# Fitting a minibinder to an acidic patch on a DUF2750 domain-containing protein

This site poses a mixed chemical problem. Glutamates and aspartates crowd around a small hydrophobic patch, with loops and their exposed backbone nearby. A binder has to cover the nonpolar surface while finding partners for any polar groups it cuts off from water.

The target is a DUF2750 domain-containing protein from an unclassified Nocardioides, and the sequence may be just one domain of it. All structures and binding effects here are computed predictions, not bench measurements.

Target sequence: MDSVEREDFISEMYALVREEGFLYEAPLGATDRLPSGDVVHGPWDPNDCAKVLARWHVEGLIGLWVLRPAETDYEISAADASQLLDAPARWQPGTDDGLVSVVLTDPGAEVPYERWRQLALSSLAES

Starting 63-residue minibinder: LEALAQFSFRQVFREEEENGPKVPSEHLIKALEEFAKAGDEKGVAFVLWIYNKKKAEREAKRR

The binder meets the target through its N-terminal loop, helix 1 and helix 3. Each candidate is built on the best design so far, called the working design, and compared with it. Mutations always refer to the binder and carry forward only where stated.

## 1. L1M + E18R

L1M + E18R is expected to leave binding about as is. Binder position 1 has no lasting target contact as either residue. In helix 1, Glu18 touches target Arg33 and hydrogen-bonds to its backbone, but sits near the negative Asp32. Arg18 keeps both contacts and now sits near the positive charge of Arg33, so one repulsion probably just replaces another. The starting design stays.

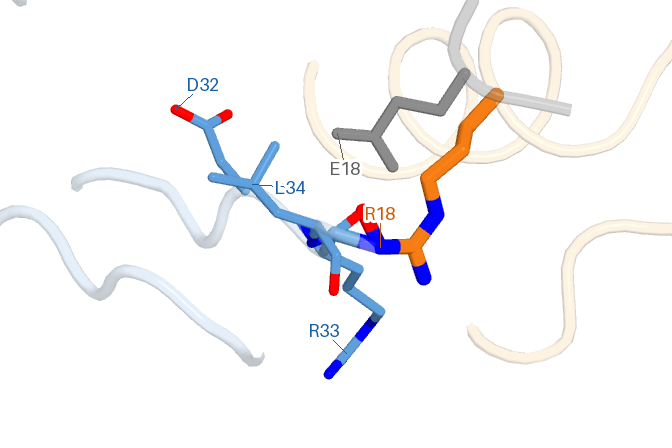
E18R near target Asp32, Arg33 and Leu34, with the old side chain gray, the new one orange and target residues blue. In every panel, a dashed line is a polar contact in that particular model; some don't hold up in repeat predictions, and the text doesn't count them.

## 2. F9P + K53R

The modeled complex suggests that F9P + K53R tightens binding. Early in helix 1, Pro9 gives up Phe9's backbone hydrogen bond to target Glu25, but rests against that residue as well as Phe22. Proline often suits the first turn of a helix and may preorganize this segment. In helix 3, Arg53 keeps the lysine's contact with target Leu67 and salt bridge to Asp73. Either mutation could be responsible, and both enter the working design.

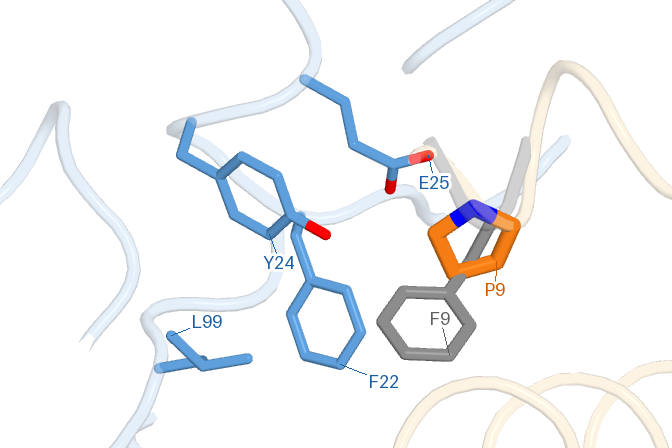
F9P beside target Phe22, Tyr24, Glu25 and Leu99.

## 3. S8Y + R10M

Predicted affinity for the S8Y + R10M variant drops sharply, and the model cannot place it reliably on the target. In the working design, loop residue Ser8 hydrogen-bonds to target Glu25, while Arg10 of helix 1 forms salt bridges with Glu12 and Glu19. Methionine cannot pair with those acids, and tyrosine may be too bulky for the serine's spot.

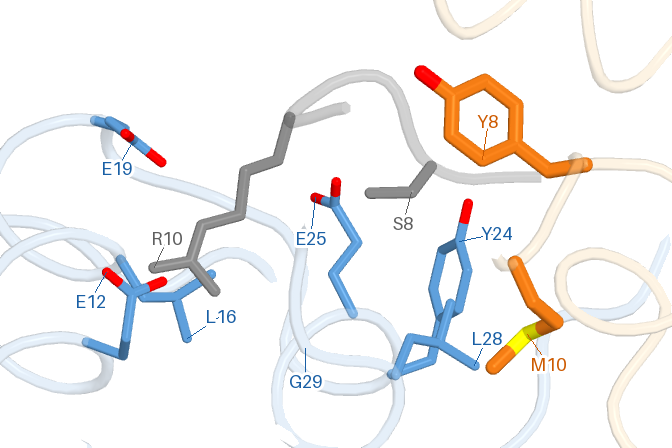
R10M and S8Y laid onto the earlier design's pose, near target Glu12, Glu19 and Glu25.

## 4. F7W + K54L

Relative to the working design, F7W + K54L seems in the model to strongly disfavor complex formation. Trp7 preserves the loop's backbone hydrogen bond to target Tyr24. In helix 3, Leu54 still touches target Phe22 but loses the lysine's hydrogen bonds to Ser101 and the Glu20 backbone. That is the likelier cost: lysine offers both a greasy stem and a polar tip, and leucine replaces only the stem.

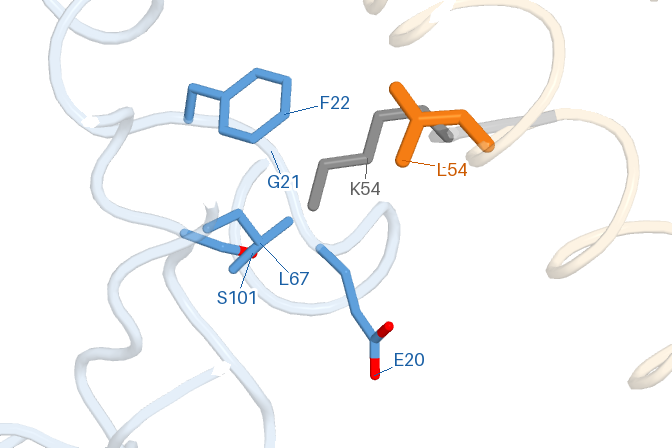
K54L among target Glu20, Phe22 and Ser101.

## 5. R14Q + I50V

According to the structural model, R14Q + I50V greatly decreases binding, leaving no dependable bound arrangement. Binder Arg14 normally reaches from helix 1 to target Glu12, Glu19 and Asp32, and neutral glutamine cannot reproduce those salt bridges. Valine also shortens Ile50, which covers target Phe22 and Leu99 from helix 3. Both halves of the interface may suffer.

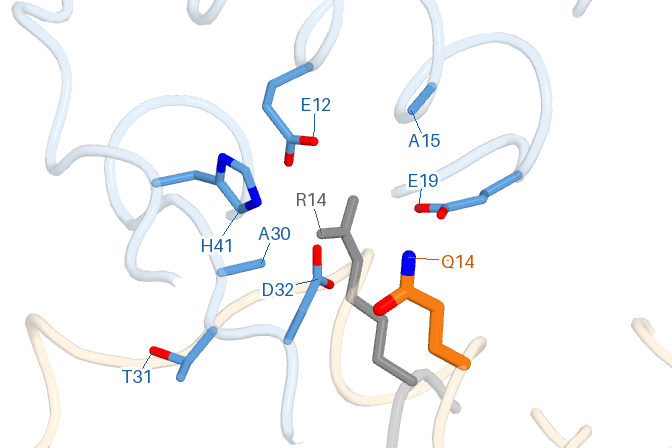
R14Q laid onto the earlier design's pose, facing target Glu12, Glu19 and Asp32.

## 6. R10H + Q11H

R10H + Q11H is expected to weaken binding. His10 lies against target Ala15, Leu16 and Glu19 and keeps the backbone hydrogen bond to Glu25, but the arginine's salt bridges disappear, as fits a shorter, mostly neutral side chain. His11 loses the glutamine's hold on target Thr31. Elsewhere, binder Arg58 gains a salt bridge to target Glu19, while binder Glu15 loses its bridge to Arg33.

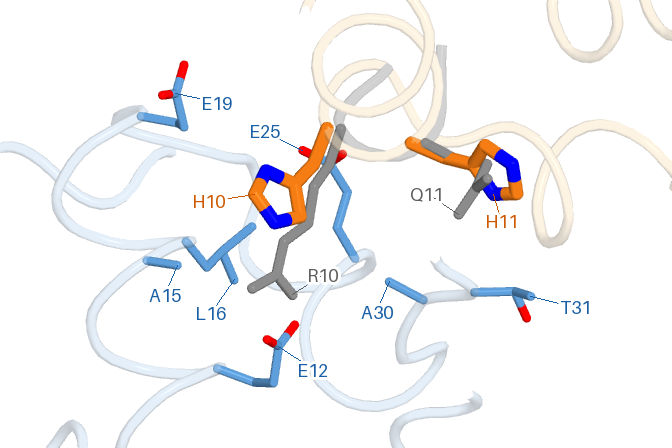
R10H and Q11H near target Glu12, Leu16, Glu19 and Thr31.

## 7. F7Y + K54P

The modeled complex suggests that F7Y + K54P loosens binding severely, with no trustworthy placement. Tyrosine could in principle keep Phe7's backbone bond to target Tyr24. Proline is the stronger suspect, since it removes Lys54's hydrogen bonds to target Glu20 and Ser101 and tends to kink a helix when placed inside one.

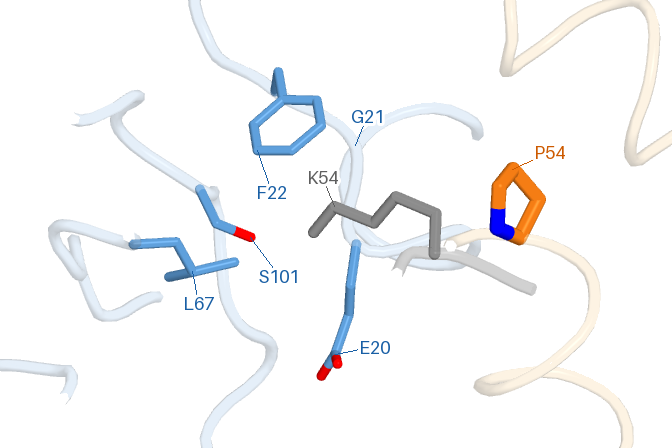
K54P laid onto the earlier design's pose, beside target Glu20, Phe22 and Ser101.

## 8. F7L + E57Y

Predicted affinity for the F7L + E57Y variant falls steeply, and its position on the target is uncertain. The old contacts don't explain this. Binder Phe7 engages target Tyr24 through backbone that leucine shares, and replacing Glu57 in helix 3 removes a negative charge near target Glu20. The phenyl ring might help shape the binder's own loop.

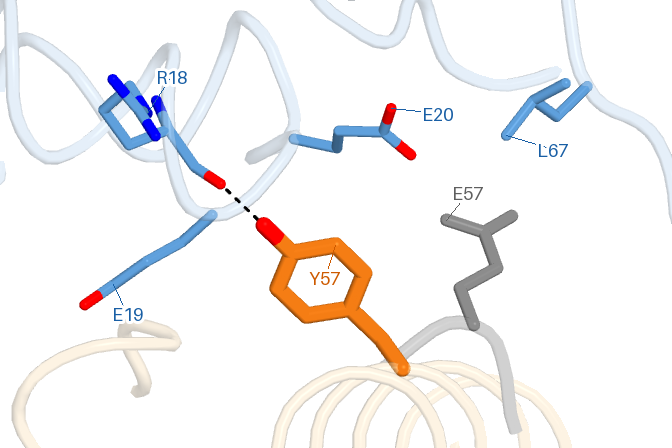
E57Y near target Arg18, Glu19, Glu20 and Leu67.

## 9. R14E + E18N

Compared with the working design, R14E + E18N is predicted to heavily disfavor the complex, and no convincing binding mode emerges. Glu14 puts a negative charge where arginine paired with target Glu12, Glu19 and Asp32. Asn18 removes a like charge near Asp32, but any relief is probably small beside that reversal.

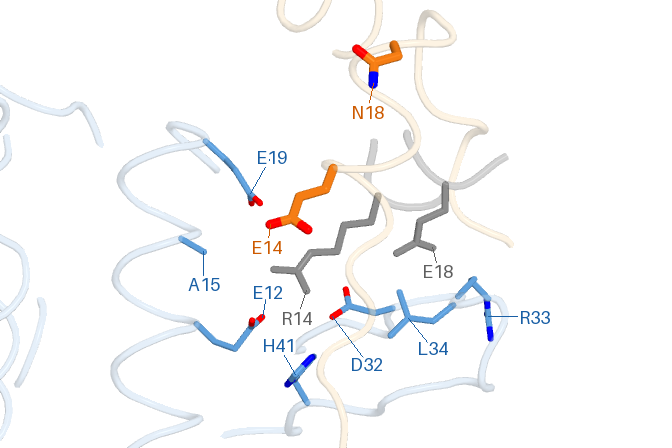
R14E and E18N laid onto the earlier design's pose, near target Glu12, Glu19, Asp32 and Arg33.

## 10. P9R + E57Y

According to the structural model, P9R + E57Y decreases binding. Arg9 touches target Phe22, hydrogen-bonds to the Glu20 backbone and restores the backbone bond to Glu25. Tyr57 settles against target Glu20 and Val103, so tyrosine here does not by itself prevent docking. However, binder Lys54 loses its bond to target Ser101, and binder Ala5 and Ser8 lose packing contacts. The new interactions may come at the expense of the surrounding fit.

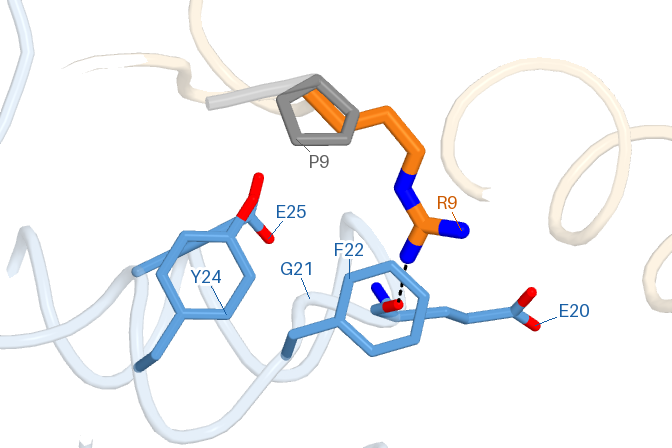
P9R beside target Glu20, Phe22 and Glu25.

## 11. P21H + V44I

P21H + V44I is expected to improve binding. Neither position 21, in a binder loop, nor position 44, in helix 3, makes steady contact with the target before or after. The interface therefore offers no explanation, though loop flexibility or the binder's internal packing could be involved. Both mutations join the working design.

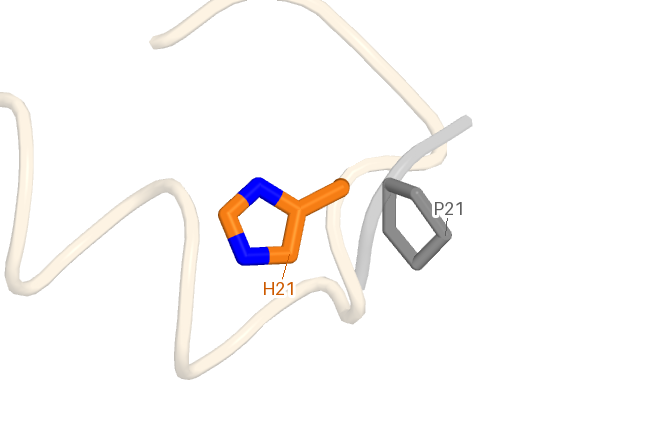
P21H, with no target residue close enough to be drawn.

## 12. R10M + Q11E

The model suggests that R10M + Q11E greatly loosens binding, and it finds no reliable complex. Methionine again removes Arg10's salt bridges to target Glu12 and Glu19. Glu11 replaces an amide that hydrogen-bonds to the target's Thr31 backbone with another negative charge near an acidic surface. The shared R10M makes this resemble candidate 3, although neither isolates it.

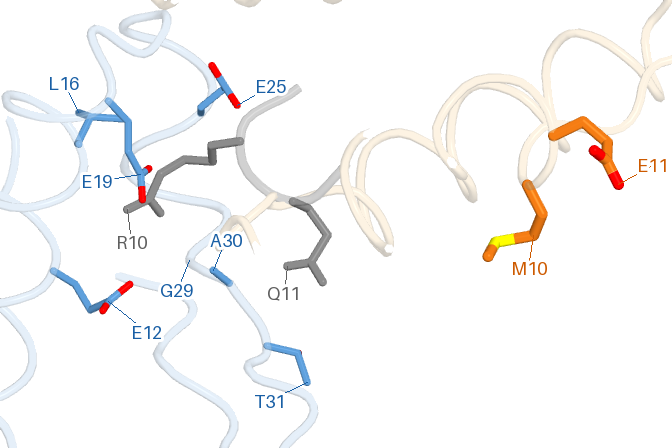
R10M and Q11E laid onto the earlier design's pose, near target Glu12, Glu19 and Thr31.

## 13. P9E + E18N + F46Y

Predicted affinity for the P9E + E18N + F46Y variant goes down. Glu9 regains the backbone bond to target Glu25 but brings a like charge beside it. Asn18 keeps the bond to the Arg33 backbone while losing close contact with target Asp32 and Arg33. In helix 3, Phe46 lies against target Gly94, Thr95 and Leu99; Tyr46 keeps Leu99 and hydrogen-bonds to the Gly94 backbone. Repulsion and reduced packing plausibly outweigh the new bonds.

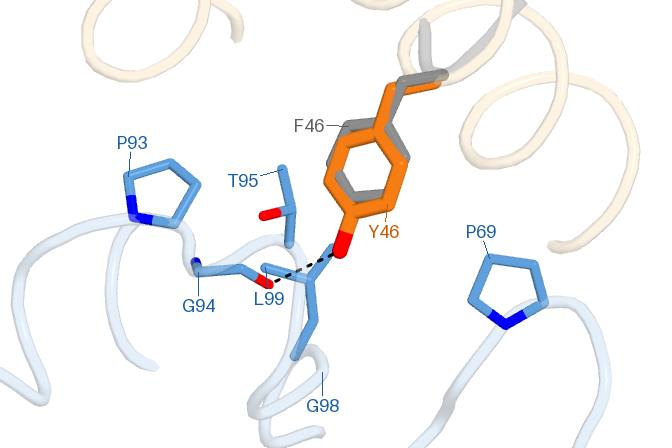
F46Y near target Gly94, Thr95 and Leu99.

## 14. L4Y + I50K + R58E

Against the working design, L4Y + I50K + R58E appears computationally to make complex formation much less favorable, with no credible docking. Lys50 would push a charge onto target Phe22 and Leu99, where isoleucine is a natural match. Tyr4 enlarges the loop residue resting on target Pro93, and Glu58 turns a helix 3 arginine that grazes target Glu19 into an acid. Burying the lysine looks costliest, but all three could contribute.

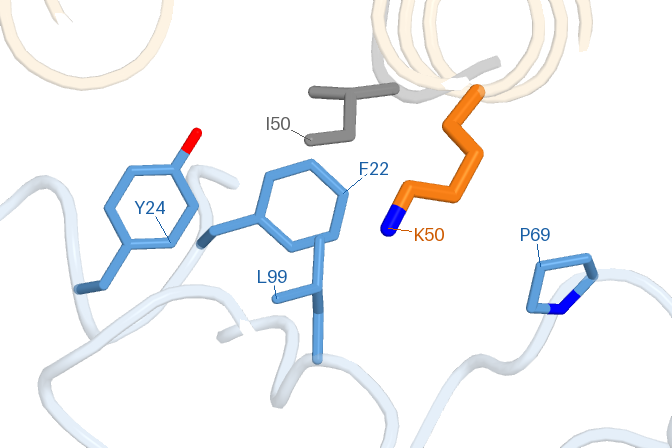
I50K laid onto the earlier design's pose, against target Phe22, Tyr24 and Leu99.

## 15. P9L + F46Q + K61R

According to the structural model, P9L + F46Q + K61R reduces binding. Leu9 keeps target Phe22 and trades packing against Glu25 for a backbone bond. Gln46 only brushes target Leu99, giving up the phenylalanine's contacts with Gly94 and Thr95. Near the end of helix 3, Lys61 only skims target Arg18, whereas Arg61 forms a salt bridge with Glu20. That pairing apparently cannot offset the other changes.

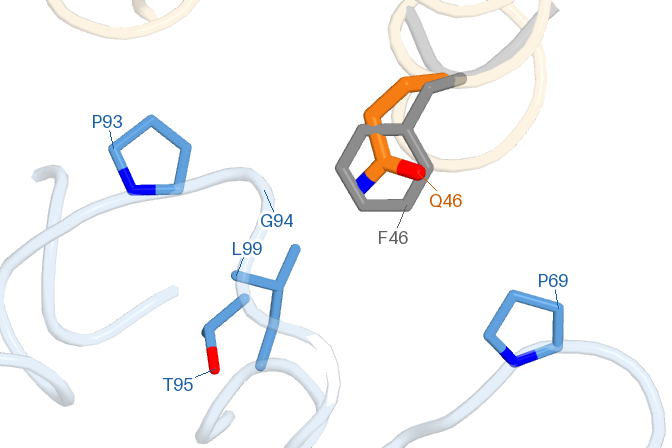
F46Q near target Gly94, Thr95 and Leu99.

## 16. F46R + R53K

F46R + R53K is expected to weaken binding drastically, and the model settles on no clear placement. Arg46 replaces a ring lying against target Gly94, Thr95 and Leu99 with a flexible, charged chain. Lys53 restores the starting residue, which could already reach target Leu67 and Asp73. The earlier contacts cannot tell us whether one mutation or the combination is responsible.

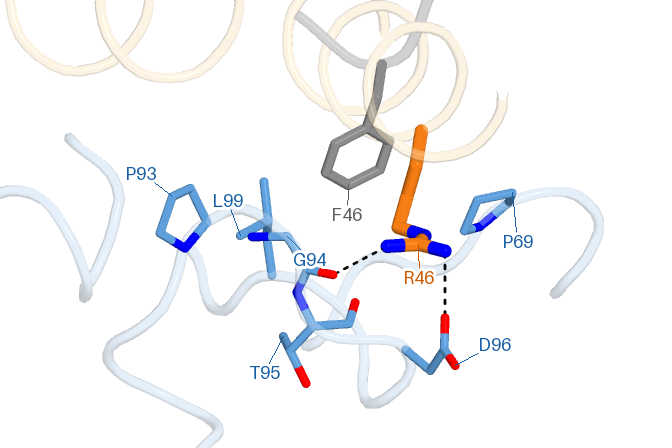
F46R near target Pro93, Thr95, Asp96 and Leu99.

## 17. L4Y + P9Y + R10H

The modeling suggests that L4Y + P9Y + R10H loosens binding by a wide margin, leaving the bound geometry unresolved. His10 already lacked the salt bridges to target Glu12 and Glu19 in candidate 6. Here it comes with bulky tyrosines in place of Leu4, next to target Pro93, and Pro9, next to target Phe22 and Glu25. Together they may unseat the binder's N-terminal segment.

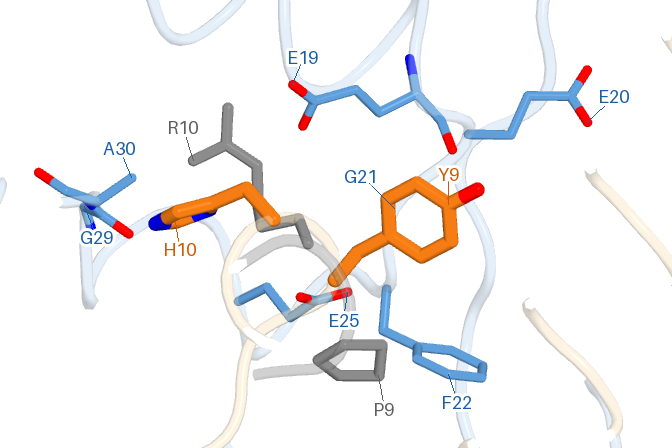
R10H and P9Y laid onto the earlier design's pose, near target Glu19, Phe22 and Glu25.

## 18. K22S + F35L + F46R

Predicted affinity for the K22S + F35L + F46R variant goes up substantially. Arg46 exchanges the phenylalanine's packing for hydrogen bonds to the backbone of target Pro93 and Thr95, a good use of a guanidinium group beside a loop. Binder Ile50 gains contact with target Tyr24, and binder Lys54 with Gly21, although binder Ala5 leaves Pro93 and Arg10 loses its bond to the Glu12 backbone.

Binder positions 22, in a loop, and 35, in helix 2, stay off the interface. Since F46R also appears in candidate 16, its value seems to depend on context, perhaps on keeping Arg53 or on these remote changes. All three mutations enter the working design.

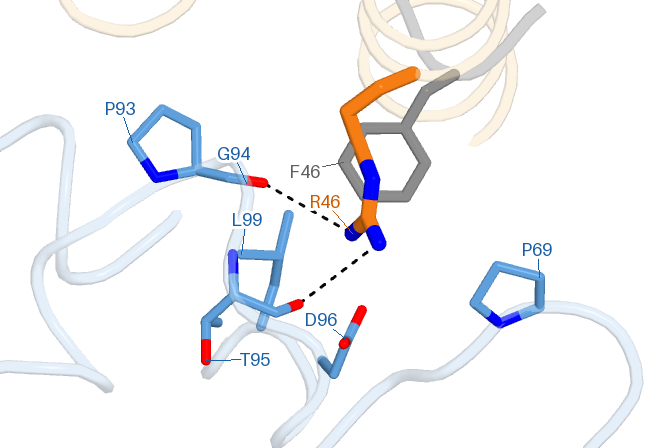
F46R alongside target Pro93, Gly94, Thr95 and Leu99.

## 19. Q6N + P9K

Relative to the working design, Q6N + P9K is predicted to strongly disfavor complex formation, and no well-defined complex results. Asn6 shortens a loop residue that makes only glancing contact with target Leu28. Lys9 might look attractive beside target Glu25, but it removes the proline ring that fits against Phe22 and Glu25. Losing that ring's rigidity is a plausible cause.

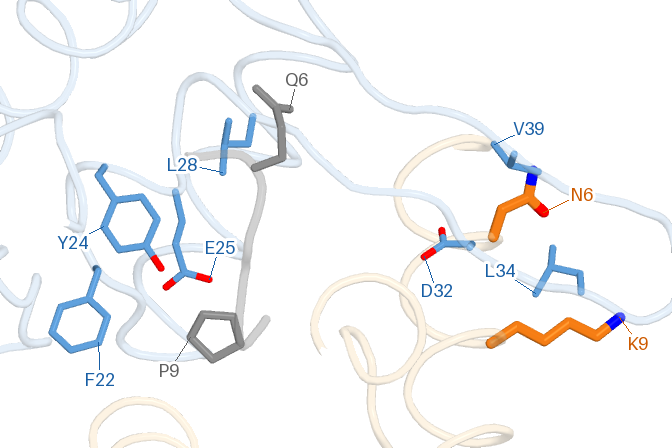
P9K and Q6N laid onto the earlier design's pose, near target Phe22, Glu25 and Leu28.

## The resulting design

Candidate 18 is the best overall, with a confidently modeled interface and much stronger predicted binding than the start. It carries F9P + P21H + K22S + F35L + V44I + F46R + K53R.

Final sequence: LEALAQFSPRQVFREEEENGHSVPSEHLIKALEELAKAGDEKGIARVLWIYNRKKAEREAKRR

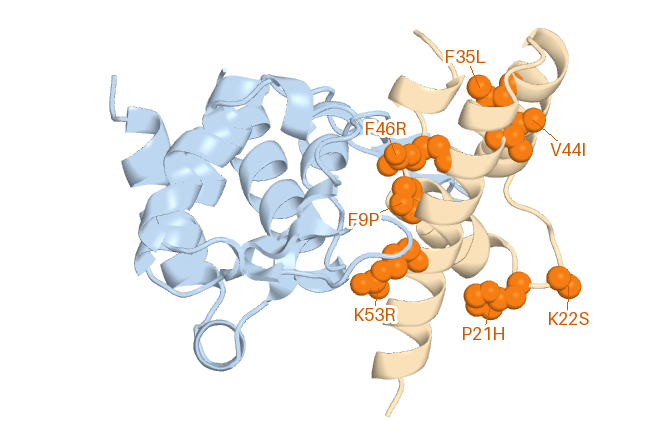
The whole final complex, with the target pale blue, the binder pale orange and side chains that differ from the start as orange spheres.

## What this target wants

The predictions favor long, positive side chains on helix 1. Binder Arg10 and Arg14 pair with target Glu12 and Glu19, and Arg14 also reaches Asp32. Every candidate replacing either fares worse, as does every one replacing Pro9, Gln11 or Phe7, though always alongside other mutations. Around the arginines, the model favors Ser8 and Pro9 against target Glu25, Gln11 at Thr31, and Glu15 pairing with Arg33.

On helix 3, the favored arrangement is a hydrophobic center with polar edges. Binder Trp49 and Ile50 cover target Phe22, Tyr24, Leu67, Pro69 and Leu99. Lys54 supplies both packing and hydrogen bonds, while Arg53 and Lys61 meet target Asp73 and Glu20. Arg46 can bond to the backbone of the target's Pro93 to Thr95 loop, but is favored in only one of the two combinations tried.

The predictions argue against neutral or acidic residues at binder positions 10 and 14, a smaller or charged residue at 50, and leucine or proline at 54. They also caution against judging by contacts alone: an added hydrogen bond or salt bridge often accompanies weaker predicted binding, while mutations away from the interface can strengthen it.